The target is a coenzyme Q-binding protein COQ10 START domain-containing protein from an Actinomycetota bacterium.

Target sequence: MPRFEEEIIIKASADAVYDLIADSRNLQEMLPGFEIKILETGEDYRICDCRLKTEKETFKWTHRENFDPELLSIDYALVEGDWDHFNTWWKIIPAQEECELIFQSEIAPKNNGIMTYLTWPFFKKKMNRLCLGMIQSVKDRLELSYGQSS

Starting minibinder: DREARREIARLLRLAIRGDYAAVAAFRSVSRRAWRRLARVVYTYLYPLLPRPHRRRLFRFLQRFEREDFYP

Predicted starting complex, target first:
Amino acid sequence: MPRFEEEIIIKASADAVYDLIADSRNLQEMLPGFEIKILETGEDYRICDCRLKTEKETFKWTHRENFDPELLSIDYALVEGDWDHFNTWWKIIPAQEECELIFQSEIAPKNNGIMTYLTWPFFKKKMNRLCLGMIQSVKDRLELSYGQSS
Amino acid sequence: DREARREIARLLRLAIRGDYAAVAAFRSVSRRAWRRLARVVYTYLYPLLPRPHRRRLFRFLQRFEREDFYP
């Protein structure tokens, strides 16, 4: 099971970080080939239709985004689509002048027998690169805007 | 205050010992109280811990936080 976990320190308020990542359209801009369409919005959730286009294939799925602004976390649960397993989670832990942003994801494409097994290392490498780029983009946006220190 | 510090110390002890059942029982009685306590722990205690203890505490609390999303 491919599992991705990254932690990064961001010199910005936890609320600013949360607001950035809670808006799925920001993540769409920071994750190449990602498109998201909001199907339903509730008080503490959204249901979204998603597409991720890579060089070799396109993944399509529907997920539920569950928001916990009190504990500063966001859960992404699979409703249906091209994944056998999909669970993604953001957590922000505030500190005095900064915060810790934690990203965790478990993503497995549908089992295609031996072909899935043979392509697994390439999938892991590609997804890890995309996740790291996204997380760095979050940090860059918040710290580059200069005003994050105030 | 003194009572909040006592509750934090208790939760820490349970988390360090890996007493999932005791925390689960507390959470089942009052989810609101559990969430308030978790927030206090993240705000005041978590930043003071050495990195290995932070990681262990985070993963312990995370189990319950994830369960809170699945009503």

All structures and effects on binding described here are computer predictions, not measurements.

## Round 1

V23A/L57A/Q62M is expected to enhance affinity, and becomes the working design. On binder helix 4, Q62 lies against target W89 and hydrogen-bonds to Q104. M62 gives up that bond but touches both W89 and K91, plausibly a good use of its flexible, nonpolar chain. Positions 23 and 57 make no lasting contact. The pose also shifts, bringing binder R39 to target D15, P69 and L72, so methionine cannot take sole credit.

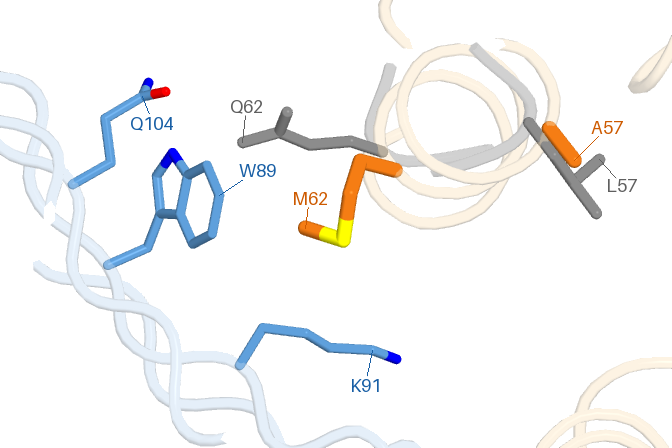
Q62M and L57A with target W89, K91 and Q104, showing old side chains in gray, new ones in orange and target residues in blue. Throughout, dashed lines are the polar contacts of just the one model drawn; some don't hold up in repeat predictions, and the text doesn't count them.

## Round 2

R35H/T43M/Y46M is expected to reduce affinity sharply. In the working design, these helix 3 residues meet different patches: R35 forms salt bridges with target D68 and E70, T43 touches A95 and Q96, and Y46 rests on I93. The variant has no reliable pose. Histidine, shorter and mostly neutral, may serve that acidic patch poorly.

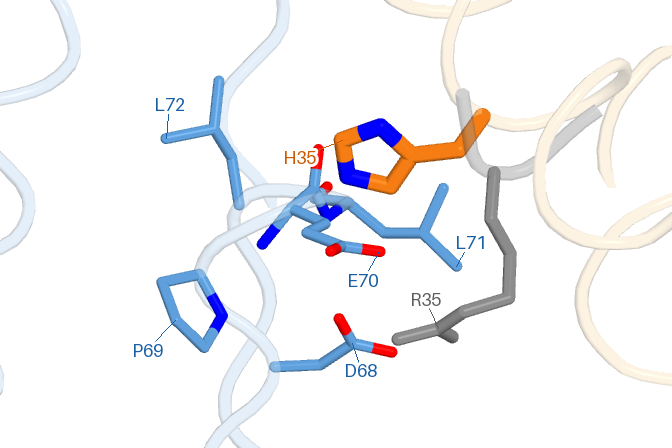
R35H overlaid on the earlier pose, with target D68, E70 and L71.

## Round 3

A large drop in affinity is expected from R35V/T43F/Y44N. Valine cannot form the salt bridges of R35, phenylalanine adds bulk by target A95, and asparagine removes the ring resting on Q96. With no dependable pose to inspect, any of these could be responsible.

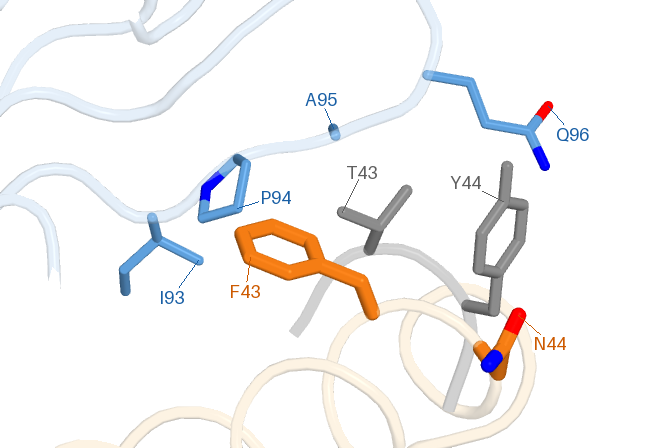
T43F and Y44N overlaid on the earlier pose, with target I93 through Q96.

## Round 4

R35K/R39N/Y42F is also expected to reduce affinity greatly. Lysine keeps the charge at 35, but N39 cannot replace the salt bridge to target D15, and F42 lacks the hydroxyl of the tyrosine lying on target K91, I93 and P94. The variant cannot be placed with confidence, leaving the cause open.

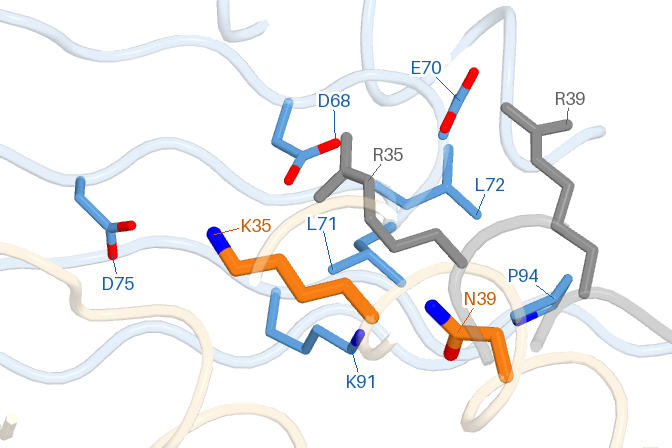
R39N and R35K overlaid on the earlier pose, with target D68, E70 and L72.

## Round 5

With R39K/F58I, affinity is expected to fall steeply. K39 keeps none of the arginine's contacts. On helix 4, F58 covers target W89, K91, I93 and I102, and the smaller isoleucine misses I93. The binder shifts, and its residues 42 to 44 lose contacts with target P94 through Q96, so the cost may lie in the overall fit.

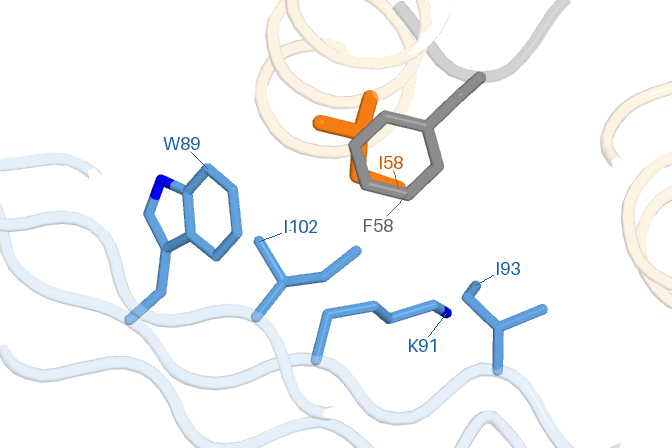
F58I with target W89, K91, I93 and I102.

## Round 6

F58A/E65L/R66K is expected to reduce affinity markedly. Alanine strips away the ring at 58, and leucine removes the salt bridge from E65 to target K91. Lysine has fewer hydrogen-bond donors than R66, which engages target D75 and N87. No trustworthy pose emerges to separate these effects.

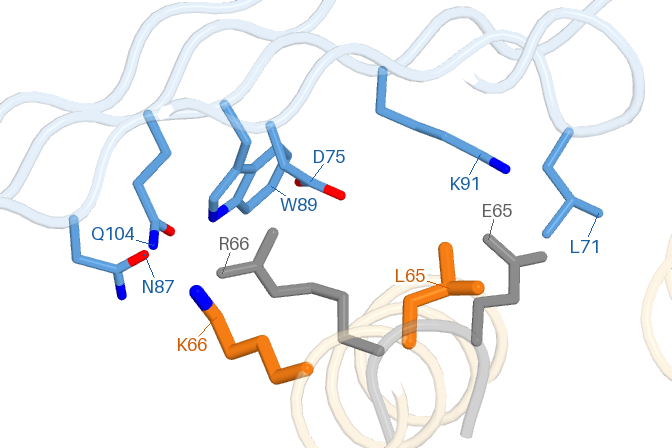
R66K and E65L overlaid on the earlier pose, with target D75, N87 and K91.

## Round 7

Much lower affinity is expected for R39Q/Y44L/E65M. The substitutions remove the charges pairing with target D15 and K91, along with the ring against Q96. Those combined losses may explain why the modelled placement becomes uncertain.

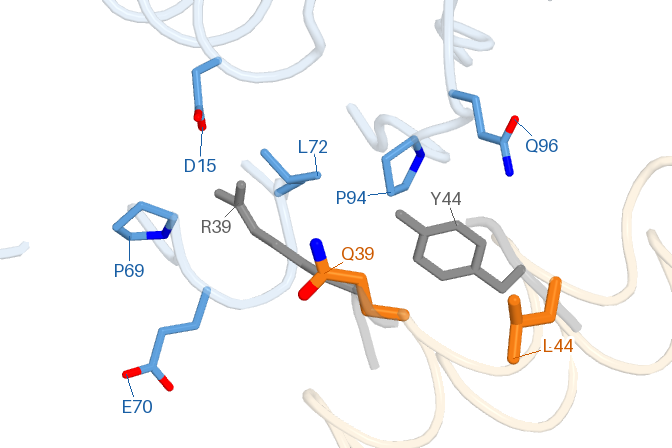
R39Q and Y44L overlaid on the earlier pose, with target D15, L72 and Q96.

## Round 8

R39G/Y44W/E65R is expected to reduce affinity severely. Glycine removes a side chain and tends to loosen helices, while tryptophan adds bulk near target Q96. R65 puts a positive charge where glutamate paired with target K91. Repulsion is plausible, though there is no convincing pose to confirm it.

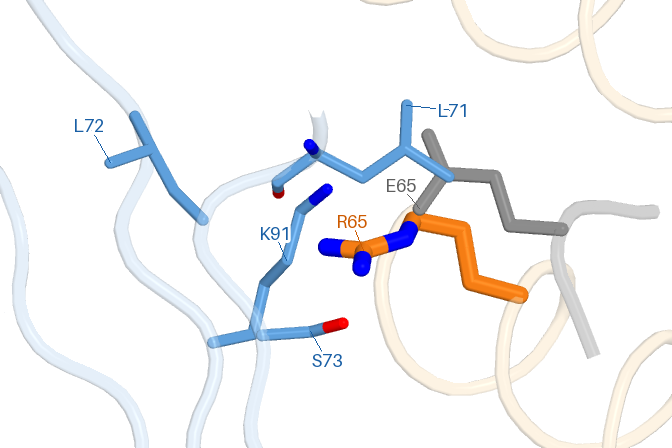
E65R overlaid on the earlier pose, with target L71, S73 and K91.

## Round 9

For T43Y/Y44L/E67R, the expectation is a major loss of affinity. E67 has no regular target partner, whereas T43 and Y44 both touch target Q96. Enlarging one and shrinking the other may spoil the fit there, but the variant's pose is too uncertain to tell.

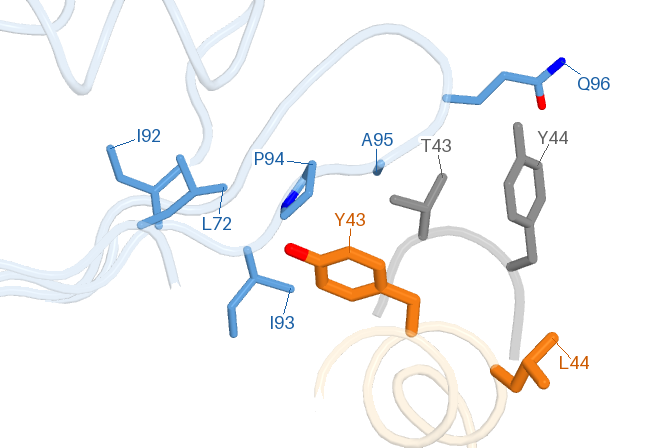
T43Y and Y44L with target P94, A95 and Q96.

## Round 10

A25S/R56A/F58I is expected to leave affinity about the same, and is not kept. Positions 25 and 56 make no persistent target contact. I58 retains target W89 and K91 but loses I93 and I102, and binder R39 loses its earlier partners. New salt bridges from binder R51 and R55 to target E7 and E5 may compensate. The ring at 58 appears dispensable here.

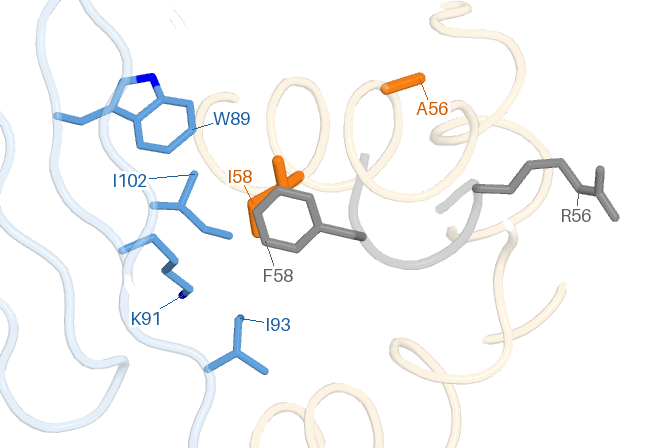
F58I and R56A with target W89, K91, I93 and I102.

## Round 11

Y42Q/E65L/R66G is expected to reduce affinity heavily. It removes the ring lying on target K91, I93 and P94, the acid pairing with K91, and the arginine engaging D75 and N87. Glycine may also destabilize helix 4. No credible pose remains.

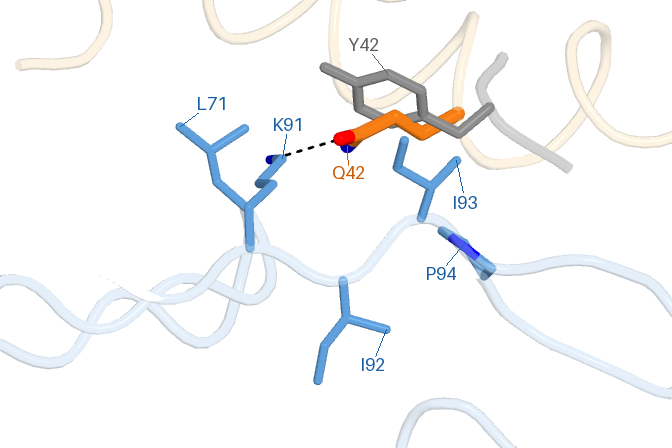
Y42Q with target K91, I93 and P94.

## Round 12

Affinity is expected to drop with A4V/F58I/E65Q. Position 4, on helix 1, stays clear of the target. In a shifted pose, I58 keeps target W89 and I102, while Q65 trades the K91 salt bridge for a hydrogen bond to S73. Since F58I is tolerated in round 10, the lost charge is a reasonable suspect.

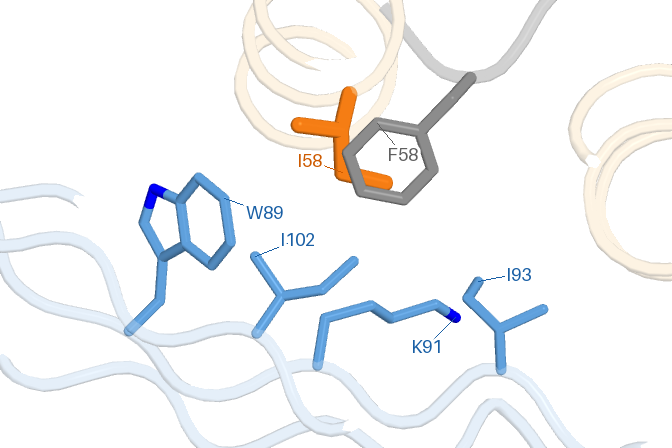
F58I with target W89, K91, I93 and I102.

## Round 13

F58I/R59E/D68N is expected to enhance affinity, and all three substitutions carry forward. R59 has no stable partner in the working design, but E59 forms a salt bridge with target R3 and touches Q104, despite sitting near the like-charged E5. I58 contacts target W89 and K91, and binder position 68 remains unengaged. As the pose shifts, binder R31 pairs with target D68, and R39 moves from D15 to E70. The charge reversal may help, but it is not tested alone.

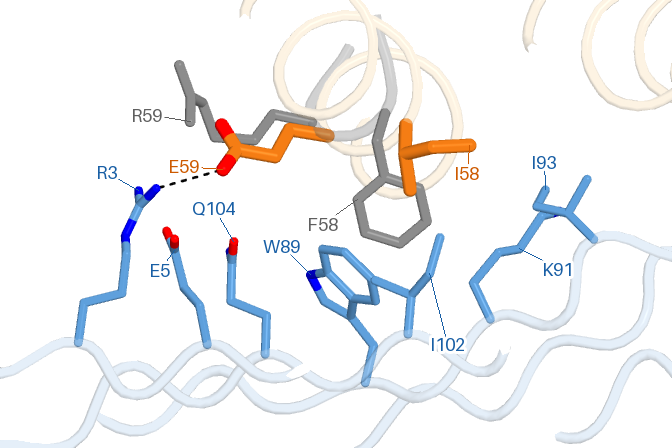
F58I and R59E with target R3, E5, W89 and K91, with the old binder overlaid on the new pose.

## Round 14

Affinity is expected to rise with R39K/Y46L, which gives the new working design. Local contacts do not explain this: K39 only grazes target E70 and L71, giving up the arginine's salt bridge, and L46 loses the tyrosine's contact with I93. The gain may come from helix 4, where R51, R54 and R55 add contacts with target E7, E100 and I102, and E59 no longer crowds E5. Compare round 5, where R39K is part of a predicted loss in a different background.

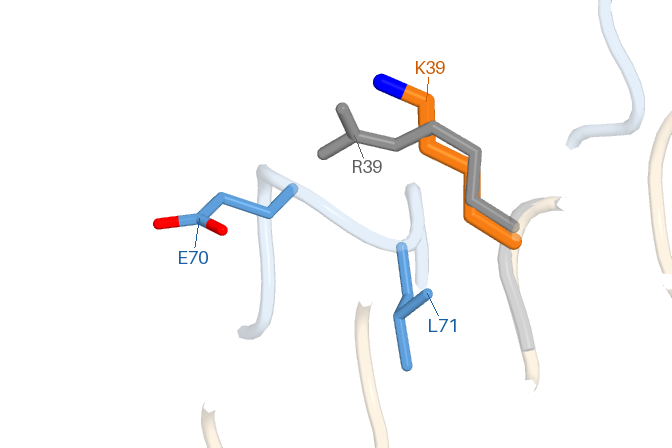
R39K with target E70 and L71.

## Round 15

Little change in affinity is expected from R35K/R54K/I58L, so the working design stays. The lysines preserve the salt bridges, K35 with target D68 and E70 and K54 with E100, suggesting that charge matters more here than arginine's shape. L58 keeps target W89 and adds I102, while binder R31 loses its bridges to D44 and D68.

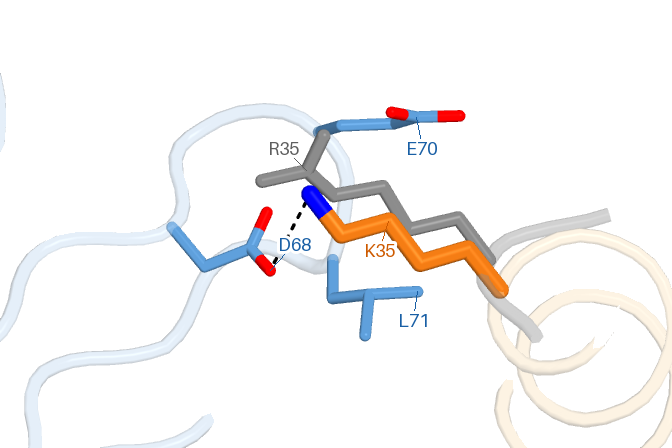
R35K with target D68, E70 and L71.

## Round 16

A38R/R54G is expected to reduce affinity drastically. On helix 3, the small A38 sits against target L71, where arginine may not fit. G54 removes the salt bridge to target E100 and may weaken helix 4. Without a reliable pose, neither can be singled out.

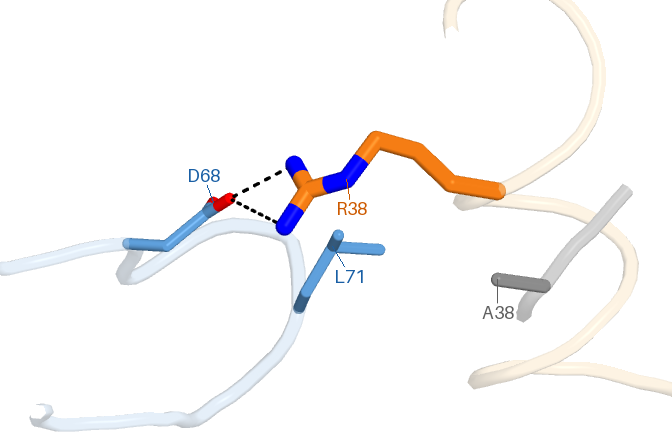
A38R with target D68 and L71.

## Round 17

W34I/T43F/R51Y is expected to reduce affinity by a wide margin. I34 loses a light touch on target L71, and Y51 replaces the salt bridge to E7 with a hydrogen bond. T43 only brushes target I93 and P94, whereas F43 presses on L71, L72 and P94. Meanwhile, binder R31 loses its salt bridges and R35 leaves L71, so the added bulk may disturb helix 3.

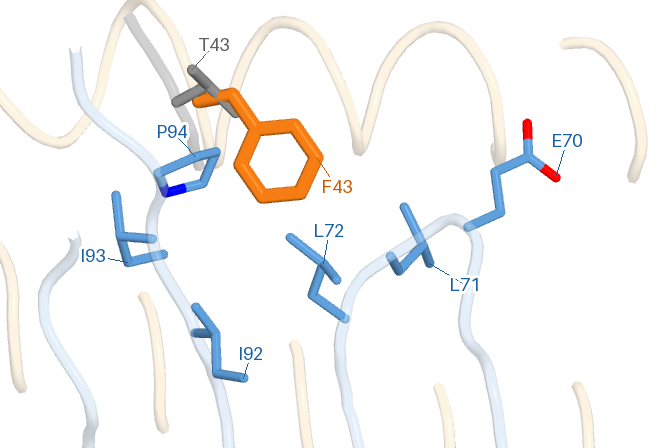
T43F with target L71, L72 and P94.

## What the predictions favor

The best design comes from round 14 and is expected to have much higher affinity than the start. It carries V23A/R39K/Y46L/L57A/F58I/R59E/Q62M/D68N, and its interface is modelled with confidence.

Final minibinder: DREARREIARLLRLAIRGDYAAAAAFRSVSRRAWRRLAKVVYTYLLPLLPRPHRRRAIEFLMRFERENFYP

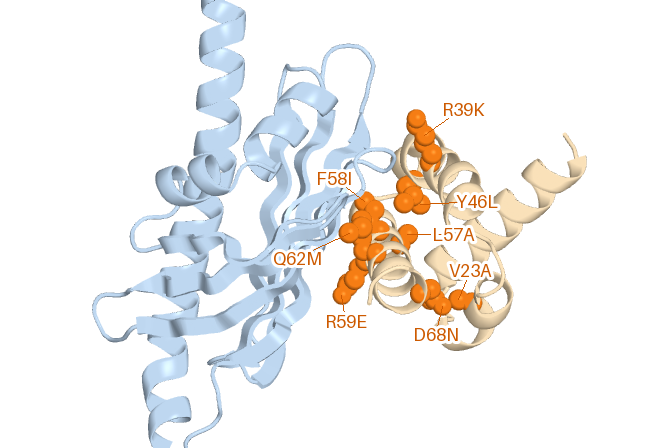
The final complex, with the target in pale blue, the binder in pale orange and the changed side chains as orange spheres.

The predictions favor a nonpolar center ringed by matched charges. On the target's strands, W89 takes medium-sized nonpolar side chains from binder helix 4: isoleucine or leucine at 58, and methionine at 62. From helix 3, a small A38 and an aromatic Y42 meet target L71, with Y42 extending to K91 and I93.

The target's acidic loop residues D44, D68 and E70 suit positive side chains at binder 31 and 35. Its strand residues E7 and E100 suit the same at 51, 54 and 55, and lysine is tolerated at 35 and 54. Position 59 favors an acid facing target R3. Binder R66 engages target D75 and N87, while binder Y70 and P71 cover target N66, D75 and R64.

The changes to avoid are bulk at binder 38 or 43, loss of positive charge at 35, 51 or 54, and replacement of Y42, Y44, E65 or R66. Each appears only in variants with lower predicted affinity, although Y44 and E65 are not among the final design's main contacts. All were tested alongside other substitutions, so they are cautions rather than isolated effects.